Researcher: The site on this HEPN domain-containing protein from Liquorilactobacillus satsumensis is mostly helical, with greasy side chains lying among acids, amides and lysines. How can an antibody Fv cover the former while satisfying the latter?

The target sequence is: MEEKNYYLERAGIYRDGAQNAIELAAAGNLYTATLIFTSIKKASASELKKNTTNKAYHELLLKISESVEDKQELLNELGNIRQSCRNFIATFNKG

The starting design is: VH: EVQLVESGGGLVQPGGSLRLSCAASGFTFSSSMMVWVRQAPGKGLEWVAFINSSGSSTYYADTMKGRFTISRDNSKNTLYLQMNSLRAEDTAVYYCTRDFLDEKTFGVWGQGTLVTVSS VL: DIQMTQSPSSLSASVGDRVTITCSASSSVNILYWYQQKPGKSPKPWIYRASKLVSGVPSRFSGSGSGTDFTLTISSLQPEDFATYYCQHLDIFFWTFGQGTKVEIK

Modeller: Initially, VL I92, F93 and F94 gather around target I13, while VH M33 and F100 meet target I36. All structures and binding effects here are computed, so treat them as plausible guesses rather than measurements. Numbering runs sequentially along each chain, and residues without a VH or VL label belong to the target.

Researcher: What do VH F100->Y and VL L32->Y do?

Modeller: The pair ranks better and becomes the running best. In CDR-H3, the ring keeps target I36 but trades L35 and S39 for T32 as the pose shifts. The added hydroxyl may suit that partly polar surface. VL 32 makes no steady contact before or after, but neither mutation is tested alone.

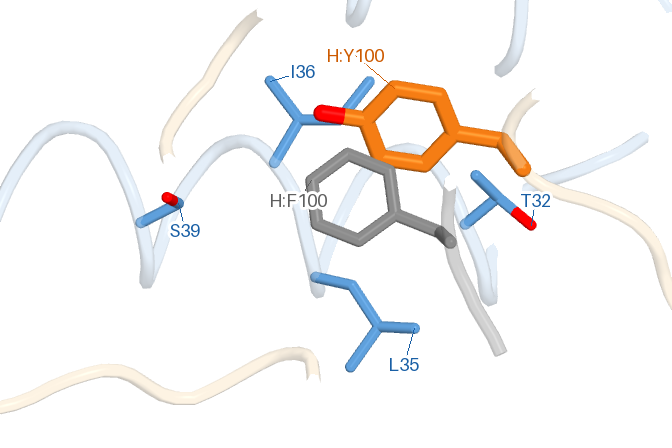
VH F100->Y near target T32, L35, I36 and S39, with the old side chain gray, the new one orange and the target blue. Dashes in these pictures mark polar contacts in a single prediction; the text goes by what most predictions agree on, which may be fewer bonds.

Researcher: How about VL S27->A with VL F93->R?

Modeller: That is inferior by the score. The CDR-L3 arginine keeps target I13 and forms a salt bridge with D16, but gives up the ring's contacts with G17 and N20, and the pose moves. VL 27 stays peripheral. The bridge apparently fails to offset the other changes.

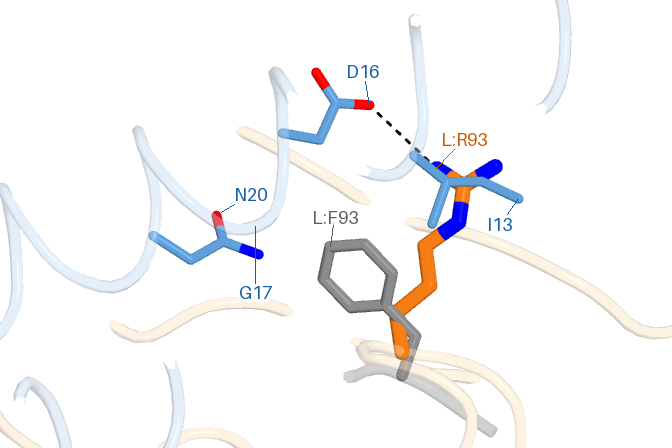
VL F93->R beside target I13, D16, G17 and N20.

Researcher: And VH S53->K with VH Y59->M, both in CDR-H2?

Modeller: They rank far worse. Methionine still touches target I13 but cannot replace the tyrosine's hydrogen bond to D16, a plausible cost. The lysine, like the serine, only grazes E23, and the pose shifts.

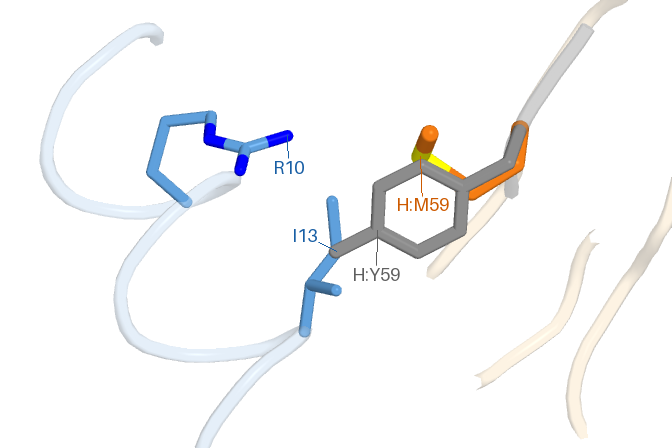
VH Y59->M near target R10 and I13, with the old binder overlaid on the new pose.

Researcher: What happens with VH D102->N and VL F93->M?

Modeller: They are predicted to be helpful, and both enter the running best. The CDR-H3 aspartate had no steady contact, whereas asparagine lies against target Y31 and L35 and hydrogen-bonds to T32. A neutral amide is probably easier to bury there. The methionine retains only I13 from the ring's contacts, and its share of the gain is unknown.

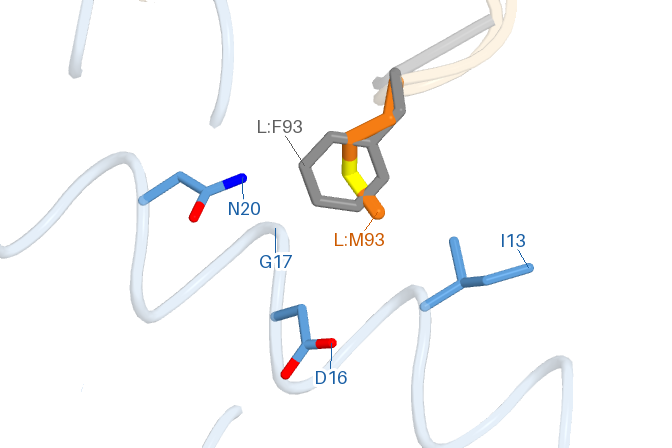
VL F93->M beside target I13, D16, G17 and N20.

Researcher: Suppose we add VH K104->N and VL I92->F.

Modeller: The result is far inferior by the score. VH 104 loses target Y31. The phenylalanine keeps the isoleucine's neighbours and adds G17, but its backbone hydrogen bond switches from S39 to N20. The bulkier ring may force the accompanying shift in pose, which costs VH M33 its contact with I36.

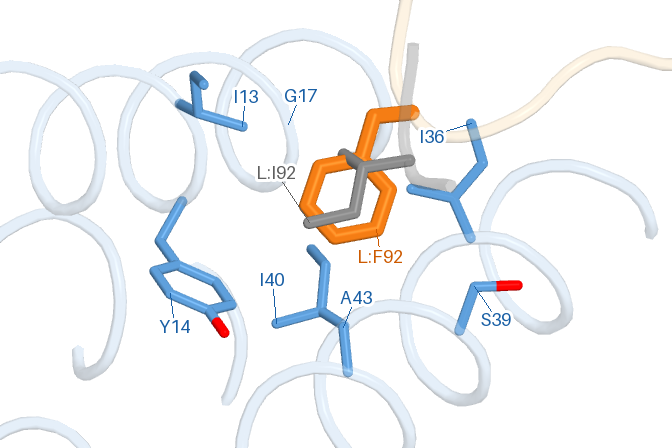
VL I92->F among target I13, Y14, G17, I36, S39, I40 and A43.

Researcher: What about VL I92->S with VL F94->Y?

Modeller: This ranks far worse, and no reliable pose emerges. The isoleucine had nestled among target I13, Y14, I40 and A43, and the phenylalanine against I13. Serine is probably too small and polar for that patch, though the new contacts cannot be read.

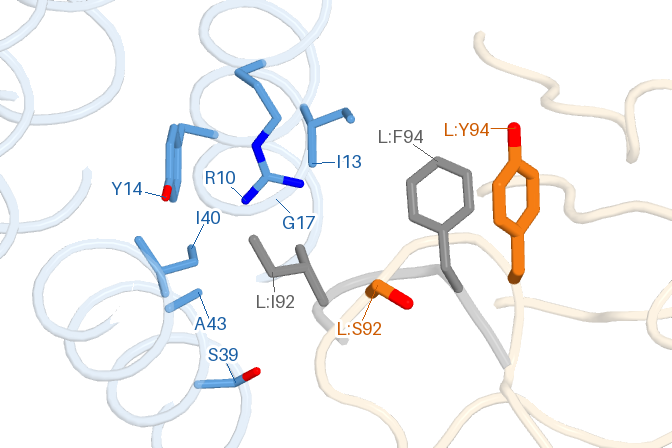
VL I92->S and VL F94->Y overlaid on the earlier pose, near target I13, Y14, I40 and A43.

Researcher: How do VH S32->H and VL L90->Y fare?

Modeller: The prediction is that they are harmful. The tyrosine reaches target I36, where leucine only brushed S39, while the histidine loses the serine's faint touch on L24. VH M33 also loses N20 and VH Y100 loses T32, so the extra bulk may disturb its neighbours.

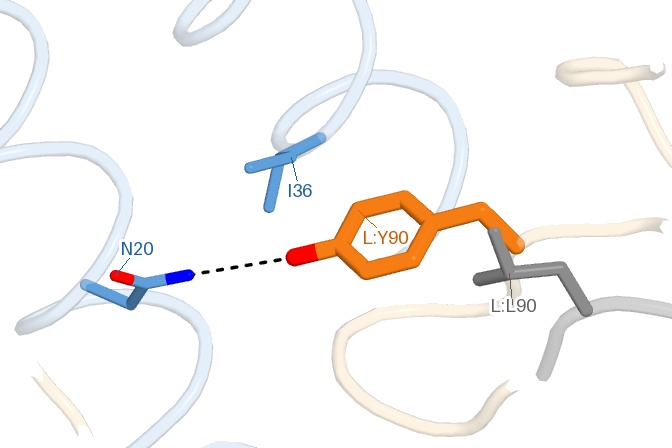
VL L90->Y near target N20 and I36.

Researcher: And VH S54->R together with VL S28->V?

Modeller: They rank worse. Arginine replaces the serine's hydrogen bond to target E23 with a salt bridge, but VH S56 loses its own bond to E23. VL 28 remains marginal. An exposed ion pair may be worth less than two short hydrogen bonds.

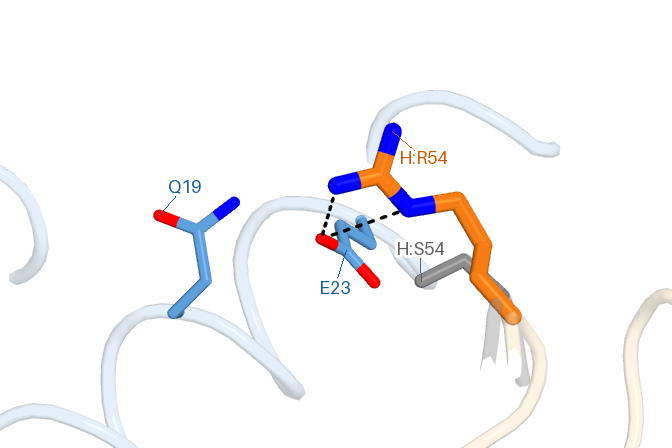
VH S54->R near target Q19 and E23.

Researcher: What comes of VH F50->G and VH S54->I?

Modeller: By the score, that variant is inferior. Isoleucine cannot keep the hydrogen bond to target E23, and glycine removes a ring that only skimmed N20. The pose shifts and VH M33 loses N20, L24 and I36, so the ring may have supported it.

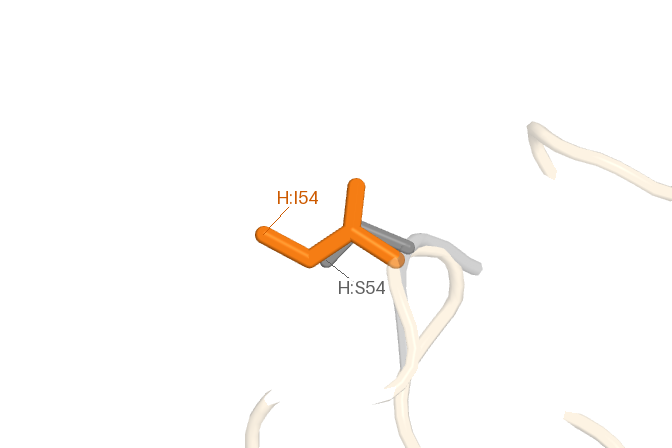
VH S54->I, with the old binder overlaid on the new pose and no target residue close enough to draw.

Researcher: Take VH S53->L with VL M93->S.

Modeller: Together they are predicted to be harmful. Leucine settles against target E23 and L24, which serine hardly reached, but VL 93 lets go of I13 and VH S56 loses its bond to E23. Those losses may outweigh the new packing.

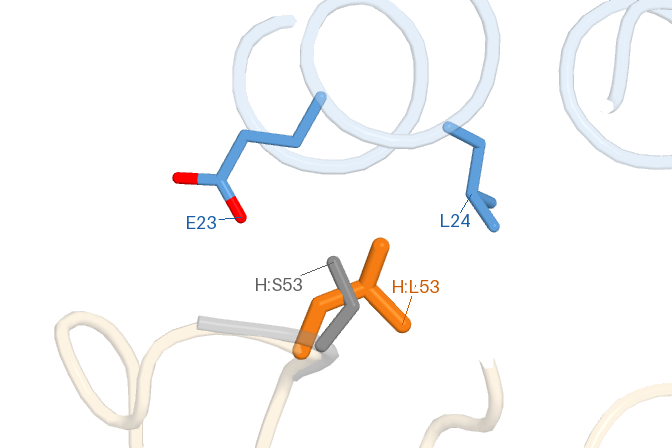
VH S53->L beside target E23 and L24.

Researcher: What of VH M33->Y and VL N30->D?

Modeller: This pair is superior by the score and is carried into the running best. The CDR-H1 tyrosine keeps target N20 and L24, gives up I36 and adds a hydrogen bond to E23. In CDR-L1, aspartate turns a simple contact with K42 into a salt bridge. The pose adjusts, bringing VH Y100 onto N20 and L24. Both mutations look chemically well matched, and the credit cannot be divided.

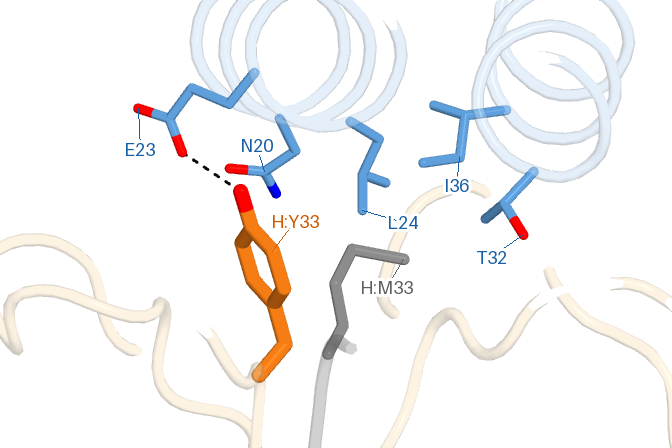
VH M33->Y among target N20, E23, L24, T32 and I36.

Researcher: Then VH Y33->D with VL L90->Q?

Modeller: The trial ranks far worse. Aspartate hydrogen-bonds to target N20 but abandons L24 and E23, whose charge may repel it. VH Y100 also loses N20 and L24. VL 90 remains at the fringe of S39.

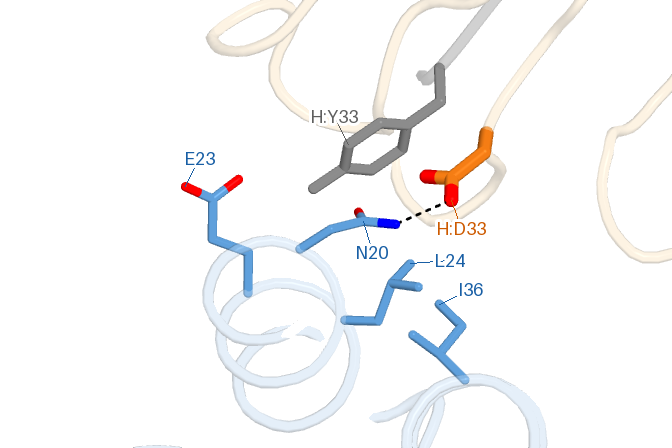
VH Y33->D near target N20, E23, L24 and I36.

Researcher: And VH Y33->A with VH E103->D?

Modeller: These are predicted to be very harmful. Alanine keeps none of the tyrosine's contacts, while VH 103 still meets target Y31. That points to the missing ring, although the shorter acid could contribute.

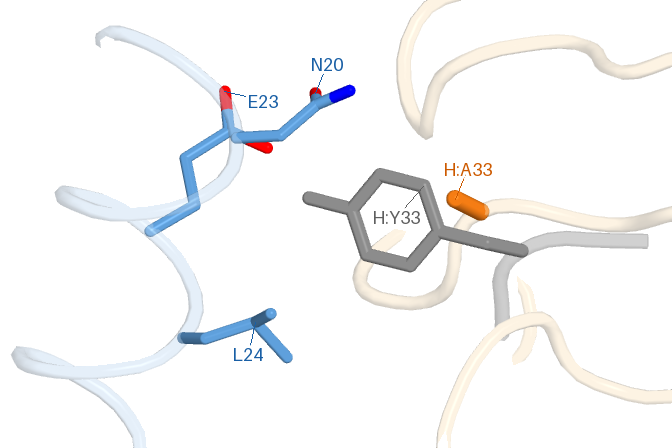
VH Y33->A near target N20, E23 and L24.

Researcher: How does VH S53->G do alongside VH Y59->D?

Modeller: It is far inferior by the score, with no trustworthy pose. The serine scarcely met target E23, but the tyrosine covered I13 and hydrogen-bonded to D16 and the G12 backbone. Aspartate would remove that cover and could repel D16.

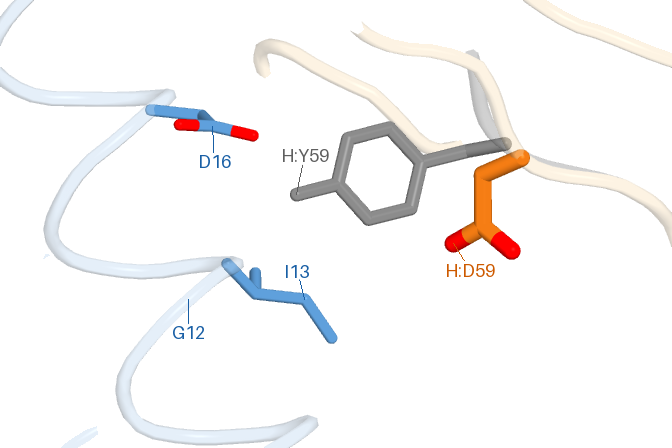
VH Y59->D overlaid on the earlier pose, near target G12, I13 and D16.

Researcher: Consider VL D91->Y and VL M93->F.

Modeller: They rank far worse. Locally there are gains: tyrosine rests on target A43, which aspartate barely reached, and phenylalanine adds I13 to the D16 contact. However, VH Y100 and L101 lose their backbone bonds to N29 and T32. Extra bulk in CDR-L3 may unseat CDR-H3.

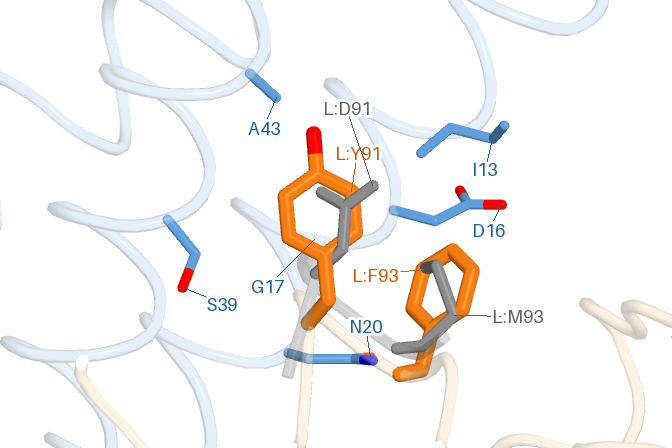
VL D91->Y and VL M93->F near target I13, D16, S39 and A43.

Researcher: What about VL M93->Q with VL F94->Y?

Modeller: The prediction marks them as harmful. Glutamine swaps packing on target D16 for a hydrogen bond to the I13 backbone, and VL 94 stays on I13. Farther away, VH Y33 leaves N20, E23 and L24 for T32, which the local changes do not readily explain.

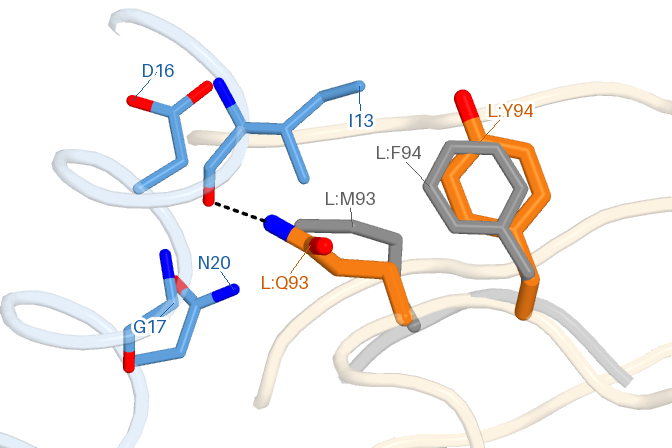
VL M93->Q and VL F94->Y near target I13, D16, G17 and N20.

Researcher: And VH N102->F with the framework mutation VL Y48->T?

Modeller: That combination scores as far inferior. Phenylalanine leans on target N29, where asparagine lightly touched N29, Y31 and T32, and threonine loses the tyrosine's slight contact with Y31. VH Y100 loses its bond to N29 and VH E103 leaves Y31, suggesting a displaced loop.

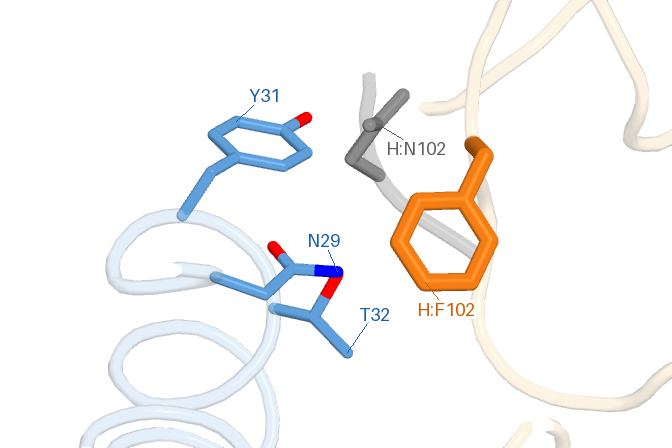
VH N102->F beside target N29, Y31 and T32.

Researcher: What do VH L101->W and VH E103->D give?

Modeller: A design that ranks far worse. With tryptophan, the leucine's backbone bond to target T32 disappears, and the aspartate does not hold Y31 as glutamate did. VH Y100 also loses N20 and N29. The large ring may not fit this loop's conformation.

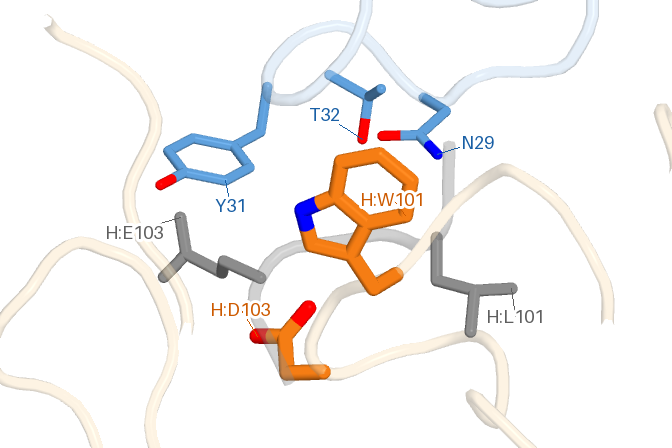
VH L101->W and VH E103->D near target N29, Y31 and T32.

Researcher: Which design is best overall?

Modeller: The one combining VH M33->Y, F100->Y and D102->N with VL N30->D, L32->Y and F93->M. It ranks far better than the start, with a confidently predicted interface.

Its sequence is: VH: EVQLVESGGGLVQPGGSLRLSCAASGFTFSSSYMVWVRQAPGKGLEWVAFINSSGSSTYYADTMKGRFTISRDNSKNTLYLQMNSLRAEDTAVYYCTRDYLNEKTFGVWGQGTLVTVSS VL: DIQMTQSPSSLSASVGDRVTITCSASSSVDIYYWYQQKPGKSPKPWIYRASKLVSGVPSRFSGSGSGTDFTLTISSLQPEDFATYYCQHLDIMFWTFGQGTKVEIK

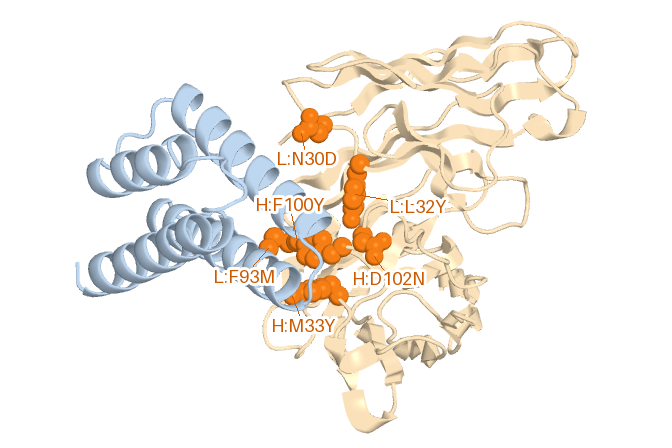
The final complex, with the target pale blue, the binder pale orange and side chains that differ from the start as orange spheres.

Researcher: So what does this target want from a binder?

Modeller: The predictions favor tyrosines where greasy and polar groups meet: VH Y33 at target L24 and E23, VH Y59 at I13 and D16, and VH Y100 across N20, L24, T32 and I36. They favor isoleucine at VL 92 against Y14 and I40, phenylalanine at VL 94 on I13, methionine at VL 93, and an acid at VL 30 facing K42. CDR-H3 does best with its backbone bonded to N29 and T32, asparagine at VH 102, and VH E103 against Y31.

Because mutations came in pairs, these preferences are inferences. The predictions argue against shrinking VH 33 or 59 or making them acidic, against serine or phenylalanine at VL 92, and against large rings at VH 101 and 102 or VL 90 and 91. They also discourage gaining a salt bridge or extra packing at the expense of established contacts.